The target is a peptidase M20 dimerisation domain-containing protein from Halomonas: MHAFLELHIEQGPILERQGASAGVVEGIQGVSWFEVTVSGSANHAGTTPRAMRRDALEGACALATALREAARDSEDRVRFTIGKFAVSPGSVNTIPDQVTFTIDLRHPEAATLKALEAEFNVLAQQTWAGCQATLTSLSRVEPVAFPATLTALLDDTAHELGITAPRLVSGAFHDAIHLANHCPTAMLFVPCRDGLSHHPDEHTELDDAVAGTQLLAASLASLTR

The starting binder is a nanobody (VHH): QVQLVETGGGLVQAGGSLRLSCVASGGTLNIYYQGWFRQAPGKERDFVAGIGDLKGTTYYQDSVKGRFTISRDNAKNTVYLQMNSLKPEDTAVYYCKAKVDDPRDPSGFDDVWGRGTLVTVSS

Predicted complex (target, then binder):
Amino acid sequence: MHAFLELHIEQGPILERQGASAGVVEGIQGVSWFEVTVSGSANHAGTTPRAMRRDALEGACALATALREAARDSEDRVRFTIGKFAVSPGSVNTIPDQVTFTIDLRHPEAATLKALEAEFNVLAQQTWAGCQATLTSLSRVEPVAFPATLTALLDDTAHELGITAPRLVSGAFHDAIHLANHCPTAMLFVPCRDGLSHHPDEHTELDDAVAGTQLLAASLASLTR
Amino acid sequence: QVQLVETGGGLVQAGGSLRLSCVASGGTLNIYYQGWFRQAPGKERDFVAGIGDLKGTTYYQDSVKGRFTISRDNAKNTVYLQMNSLKPEDTAVYYCKAKVDDPRDPSGFDDVWGRGTLVTVSS
């Protein structure tokens, strides 16, 4: 039975900040994207009393705050981002009648992503500042969990070599995601300078690259025994 | 398949209290959310209160906040709605809902409803 091991830079800041030379990757996080639309009624800003308003911006701000609070976790593993936020009609003197915003939600566990989506659906069913909301799933990408036996082998190998290699989850997609459904798959990370990704100065120090390569080689030797 | 049965409805004087119960039975599917909705005559079914599975977070319609409390007893597979300081406007058929796995789409949901229990609040 064959296995696939991939060595890659982290493309993030965790290993560098921890002073680690390598990392044992537990898996690749999943991603769910949503679009939220909050619908109210446009009217003149100067002449509409508050009790008669269905202000879509007020509703959207309240809903977005509630969604962010629902996504908060004590382990700091949920990634929640509102990356687009559009107000219609977008006129200074007009109460908005529609706001649309997006959510990028990430987590290493599929069950957590699904449970959060269910709570987001419940929140969207409520009325917000007299406004109605809809939540639409745009995309779901399943997380990948690497086999515990392979990650344990990587841990043991790092320990035997005296290499500090804490466990972490990848926040980016790699070739390993494509292979994980076909064979036992695992990954190692090395730190990158200043945690940069997609930057001209993206770089890995020689000592970290050597440690990562030593760990990969020893791990492959252990698998072939 | 999950089935929901509501109990605890009835006639009560304004200012009074009732406790509704919703017992879930059957099925092996995950329940991600349980809640209460109500439908007054001639009106659409409205959200009243809900409780999420992940953290047990509770949610309430503004008009019932401070008067109604939702809670869950996992050992009994039961969700409760404690309704205090009842008003004639609370008169409705109250429905229990659960959001569960869709057995045909593991990324999707199925909604399961109870048959409803009538609450009448007299002035």
């Amino acid at each position: 039975m064959h296995a696939f091991l991939e060595l890659h830079i982290e493309q993030g800041p965790i290993l560098e900040r921890q002073g680690a030379s390598a990392g044992v990757v537990e898996g690749i996080q999943g991603v769910s994207w949503f679009e939220v639309t909050v619908s109210g009624s446009a009217n003149h800003a100067g002449t509409t009393p508050r009790a008669m308003r269905r202000d879509a911006l007020e509703g959207a701000c309240a809903l977005a705050t509630a969604l962010r609070e629902a996504a908060r976790d004590s382990e700091d593993r949920v990634r929640f981002t509102i990356g687009k936020f559009a107000v219609s009609p977008g006129s200074v003197n007009t109460i908005p009648d529609q706001v649309t915003f997006t959510i990028d939600l990430r987590h290493p566990e599929a069950a957590t992503l699904k449970a959060l989506e269910a709570e987001f659906n419940v929140l969207a069913q409520q009325t917000w500042a007299g406004c109605q909301a809809t939540l639409t799933s745009l995309s779901r990408v399943e997380p990948v969990a690497f086999p515990a036996t392979l990650t344990a082998l990587l841990d043991d190998t790092a320990h035997e070599l005296g290499i500090t290699a804490p466990r972490l989850v990848s926040g980016a997609f790699h070739d390993a995601i494509h292979l994980a459904n076909h064979c036992p798959t695992a990954m190692l990370f090395v730190p990158c300078r200043d945690g940069l990704s997609h930057h001209p100065d993206e770089h890995t120090e020689l000592d970290d690259a050597v440690a990562g390569t030593q760990l990969l080689a020893a791990s492959l030797a252990s698998l072939t025994r | 398949q999950v089935q929901l049965v509501e109990t605890g409805g009835g006639l009560v004087q304004a200012g009074g209290s009732l406790r509704l119960s919703c017992v879930a039975s059957g099925g092996t599917l995950n329940i991600y959310y349980q809640g209460w909705f109500r439908q007054a005559p001639g009106k659409e079914r409205d959200f009243v209160a809900g409780i999420g599975d992940l953290k047990g977070t509770t949610y309430y319609q503004d008009s019932v906040k401070g008067r109604f409390t939702i809670s869950r007893d996992n050992a009994k597979n039961t969700v409760y709605l404690q309704m205090n300081s009842l008003k004639p406007e609370d008169t409705a058929v109250y429905y229990c809902k659960a959001k569960v796995d869709d057995p045909r789409d593991p990324s999707g949901f199925d909604d399961v409803w109870g048959r409803g229990t009538l609450v009448t609040v007299s002035s």

The site centres on a target helix running from about Ala111 to Gln125, where small alanines lie among charged and aliphatic side chains. The neighbouring Glu69 to Arg72 segment offers backbone hydrogen bonds. Numbering is sequential along each chain, rather than by an antibody scheme. All structures are computed, and each verdict of stronger, weaker or unchanged binding is a prediction, not a measurement. Every design is made from the parent, the best so far.

The first design carries F109L in CDR3, where the binder's phenylalanine rests against target Lys114, Glu117 and Ala118. The predicted effect is positive, and this design becomes the parent. Leucine keeps the same partners, while binder Asp105 gains a salt bridge to target Arg140 and Ser107 a backbone hydrogen bond to target Glu142, although binder Gly108 loses its bond to Lys114. The smaller side chain may let the loop settle more favourably beside the helix.

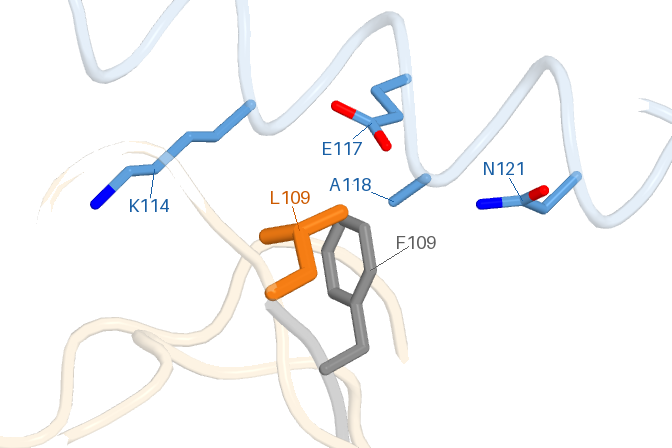
F109L beside target Lys114, Glu117, Ala118 and Asn121, with the old side chain gray, the new one orange and target residues blue. Only one of the repeated predictions is pictured each time, with dashes for its possible hydrogen bonds; the text goes by what most predictions agree on, which may be fewer bonds.

Y32H and L54T come together. In CDR1, Tyr32 touches target Ala111, Lys114 and Ala115; in CDR2, Leu54 touches target Thr112, Ala115 and Leu116. The predicted effect is strongly negative, and the binder cannot be placed reliably. Smaller, more polar side chains probably cover this largely nonpolar patch poorly, but the blame cannot be divided between the swaps.

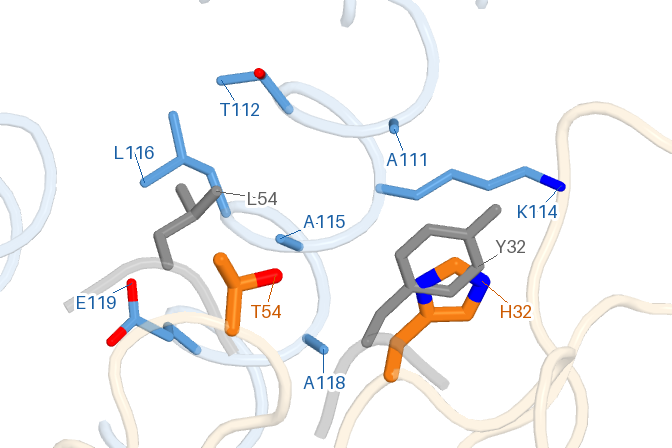
Y32H and L54T with target Ala111, Lys114, Ala115 and Leu116.

The next design combines Y33A with T57N. Binder Tyr33 lies against target Ala118 and Val122, whereas Thr57 in CDR2 only grazes target Glu119. Together they have a positive predicted effect, and both join Leu109 in the parent. Ala33 still meets Ala118, Asn57 hydrogen-bonds to Glu119, and the binder's framework residues Phe37 and Phe47 now reach target Gln125. Removing the ring may let the helix approach the framework, though the new hydrogen bond could also contribute.

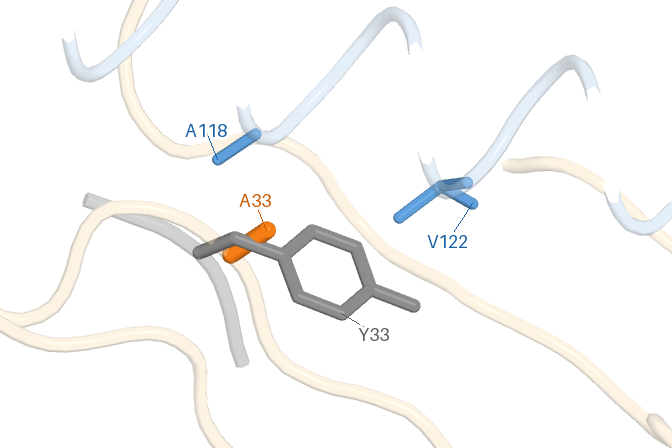
Y33A facing target Ala118 and Val122.

K99L is paired with L109F, which restores the original ring. Binder Lys99 contacts target Ala118 and Asn121, and Leu109 contacts target Lys114, Glu117 and Ala118. Here the predicted effect is negative. Leu99 keeps only Ala118, and although Phe109 meets the same residues as leucine, binder Tyr32 loses target Ala111 and Ala115. This agrees with the earlier preference for leucine at 109, without excluding a cost from K99L.

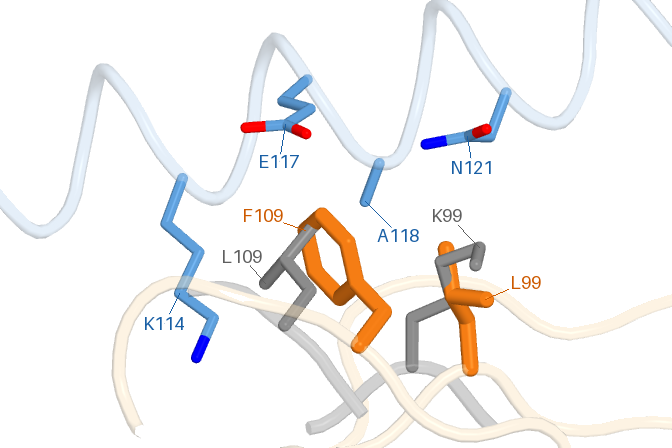
L109F and K99L alongside target Lys114, Glu117, Ala118 and Asn121.

L109K alone puts a charge where the binder's leucine meets target Lys114, Glu117 and Ala118. The swap has a negative predicted effect. Lys109 finds no lasting partner, and CDR3 loses both the Asp105 salt bridge to target Arg140 and the Pro106 backbone bond to target Lys114. Despite the nearby glutamate, this spot seems to suit nonpolar packing, which may also steady the loop.

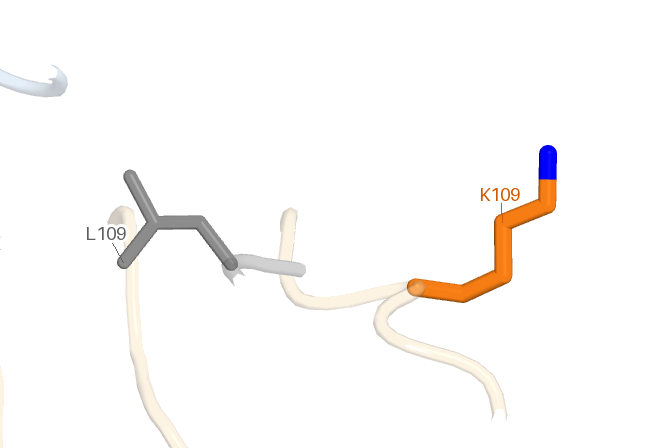
L109K, with the parent superimposed on the new pose.

Two CDR3 swaps, K99S and S107E, follow. Lys99 touches target Ala118 and Asn121, while Ser107 lies against target Arg140 and Glu142 and makes backbone hydrogen bonds to both. The predicted effect is neutral, so the parent stays. Ser99 scarcely reaches Ala118. Glu107 keeps the packing and the bond to Arg140, but loses the bond to Glu142 and brings a like charge near it. Attraction to the arginine might offset that repulsion.

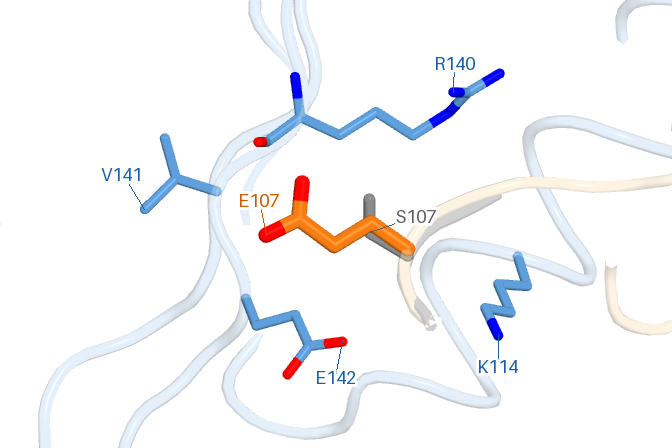
S107E near target Lys114, Arg140, Val141 and Glu142.

Another design joins Y32K to D101E. The binder's tyrosine covers target Ala111, Lys114 and Ala115, and its aspartate forms a salt bridge with that same lysine. The pair is negative in its predicted effect. Glu101 preserves the bridge, but Lys32 misses Ala111, and CDR3 gives up its salt bridge to target Arg140 and the packing of Ser107. Either the lost ring or a loop displaced by the longer acid could be responsible.

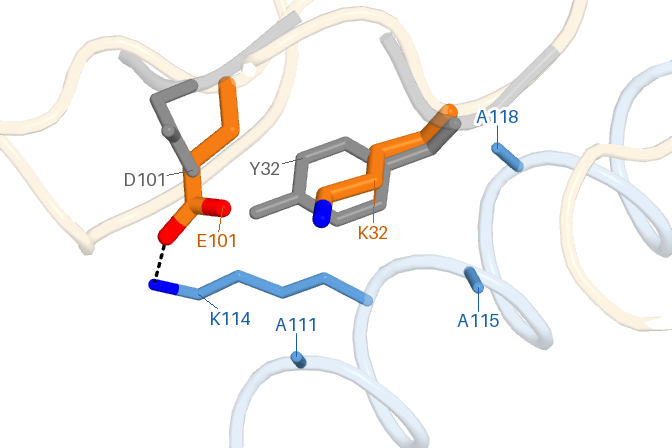
Y32K and D101E with target Ala111, Lys114, Ala115 and Ala118.

G52H adds a side chain in CDR2, where glycine only brushes target Glu119. A large negative effect is predicted. His52 contacts Glu119 and hydrogen-bonds to the backbone of target Ala115, but binder Ala33 and Leu54 lose their contacts with target Ala118 and Ala115, respectively. Binder Tyr60 also loses its backbone bond to target Gln126. The ring probably acts as a wedge, making its own contacts at its neighbours' expense.

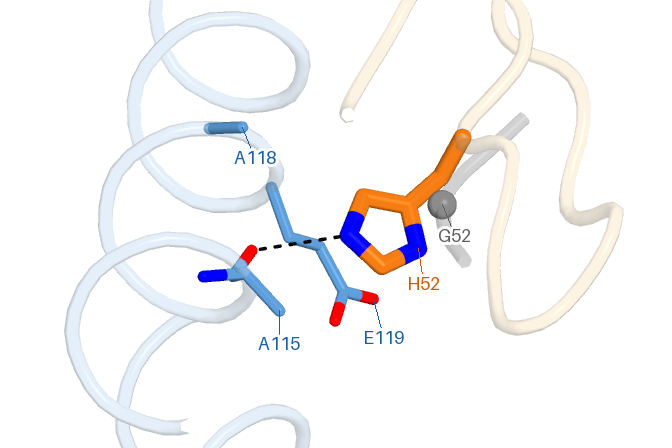
G52H opposite target Ala115, Ala118 and Glu119.

Y32S and L109S alter two binder residues that share target Lys114, the tyrosine also touching Ala111 and Ala115, the leucine Glu117 and Ala118. The predicted effect is sharply negative. No dependable model of the complex emerges, plausibly because two serines supply too little nonpolar surface to seat the helix.

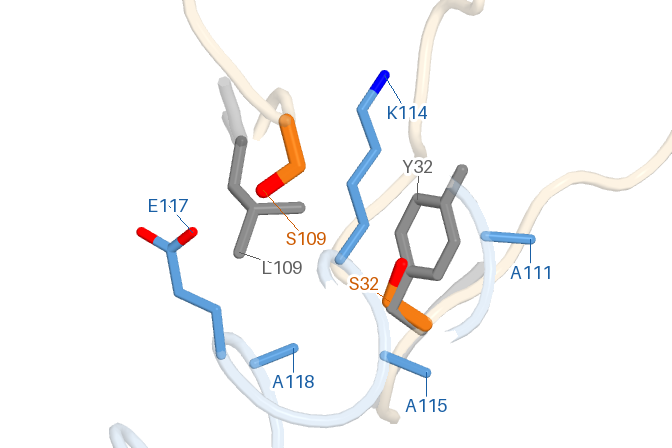
Y32S and L109S with target Ala111, Lys114, Ala115, Glu117 and Ala118.

L29G is tried with K55R. Binder Leu29 has no persistent target contact, whereas Lys55 hydrogen-bonds to the target backbone at Glu69, Ala70 and Arg72. Predicted binding is essentially unchanged, and neither swap is kept. Gly29 stays out of the interface, and Arg55 retains the bonds to Ala70 and Arg72, suggesting that either basic side chain can serve these carbonyls.

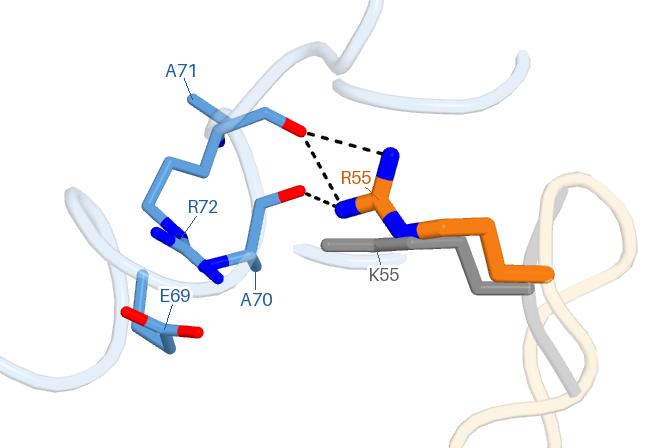
K55R beside the target segment from Glu69 to Arg72.

S107Q lengthens the CDR3 serine that adjoins target Arg140 and Glu142. Its predicted effect is neutral. Gln107 touches both residues and keeps the backbone bond to Arg140, while trading the bond to Glu142 for one to the backbone of target Val141. The exchange appears to be roughly even.

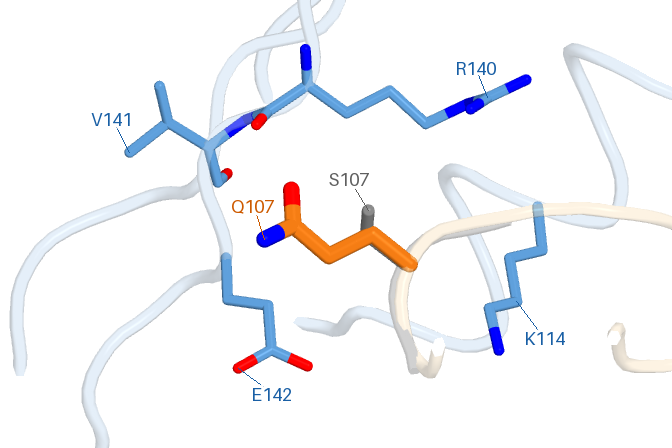
S107Q with target Lys114, Arg140, Val141 and Glu142.

K99L returns alongside R104S. In the parent, Lys99 leans on target Ala118 and Asn121, and Arg104 has no stable partner on the target. The predicted effect is negligible. Leu99 holds Ala118 alone and Ser104 remains free, so neither positive charge seems necessary.

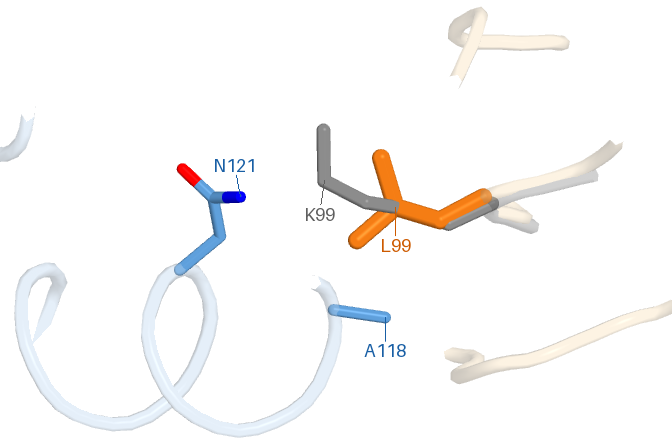
K99L next to target Ala118 and Asn121.

P106A replaces a CDR3 proline whose backbone hydrogen-bonds to target Lys114. The design is level with the parent in predicted binding. Alanine makes the same bond, presumably because a main-chain carbonyl can accept it without help from the proline ring.

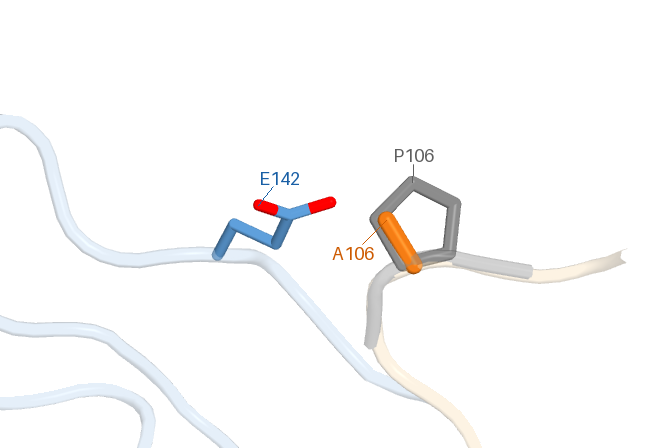
P106A shown with target Glu142.

K55H and K99L replace two binder lysines, one bonded to the target backbone at Glu69, Ala70 and Arg72, the other touching target Ala118 and Asn121. The combined predicted effect is neutral. His55 only skims Ala70 and Arg72, Leu99 keeps Ala118, and binder Ser107 loses its bond to target Arg140. The contacts do not explain this tolerance, though exposed hydrogen bonds often add little because water competes for them.

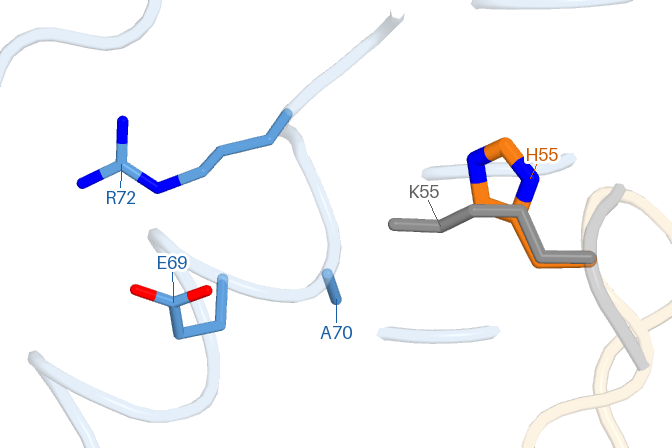
K55H near target Glu69, Ala70 and Arg72.

N57T, combined with K99L, restores threonine where binder Asn57 hydrogen-bonds to target Glu119; Lys99 again starts against target Ala118 and Asn121. Little effect is predicted either way, and the parent stands. Thr57 makes only glancing contact with Glu119, and Leu99 stays on Ala118. The asparagine thus looks dispensable, which points to Y33A as the likelier source of the earlier gain, although that swap is never tested alone.

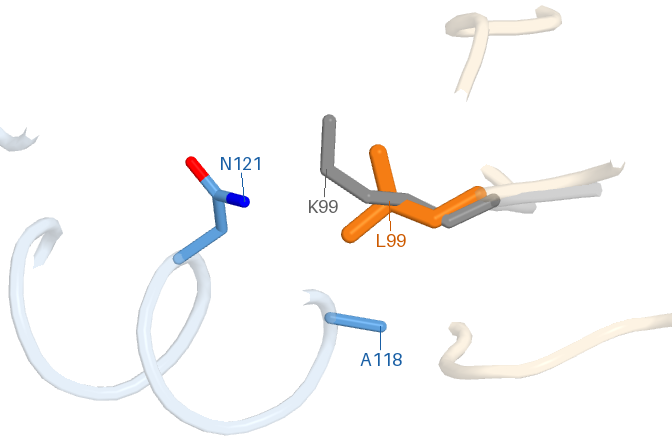
K99L against target Ala118 and Asn121.

The best design carries F109L, Y33A and T57N, with a strongly positive predicted effect relative to the start: QVQLVETGGGLVQAGGSLRLSCVASGGTLNIYAQGWFRQAPGKERDFVAGIGDLKGNTYYQDSVKGRFTISRDNAKNTVYLQMNSLKPEDTAVYYCKAKVDDPRDPSGLDDVWGRGTLVTVSS

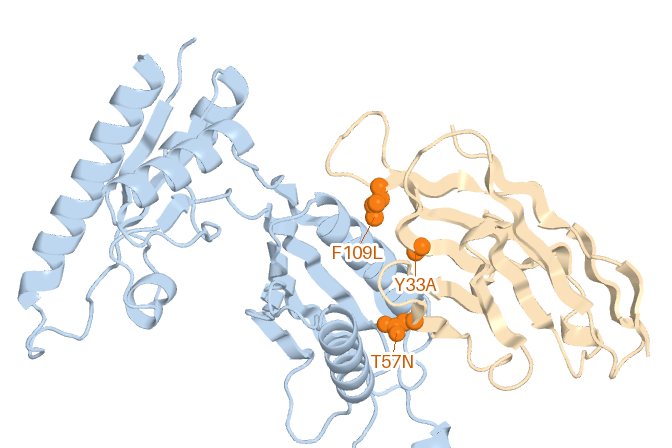
The whole final complex, with the target pale blue, the binder pale orange and side chains that differ from the start as orange spheres.

Against this target, the predictions favour close, mostly nonpolar packing along the helix. Binder position 109 does better with leucine than with phenylalanine or lysine. Position 52 favours glycine over bulky histidine, and alanine probably suits 33, leaving room for framework Phe37 and Phe47 to meet target Gln125. Binder Tyr32 and Leu54, which cover the patch around target Ala115, are best retained, although the evidence comes only from paired swaps.

Around this core, the favoured model places binder acids at 101 and 105 against target Lys114 and Arg140, and binder Tyr59 along the helix from Glu119 to Gln126, though none of these is tested separately. Binder positions 55, 57, 99, 106 and 107 tolerate the alternatives tried. The changes to avoid are bulk where the helix comes close, a positive charge at 109, and the exchange of several packing side chains for small polar ones.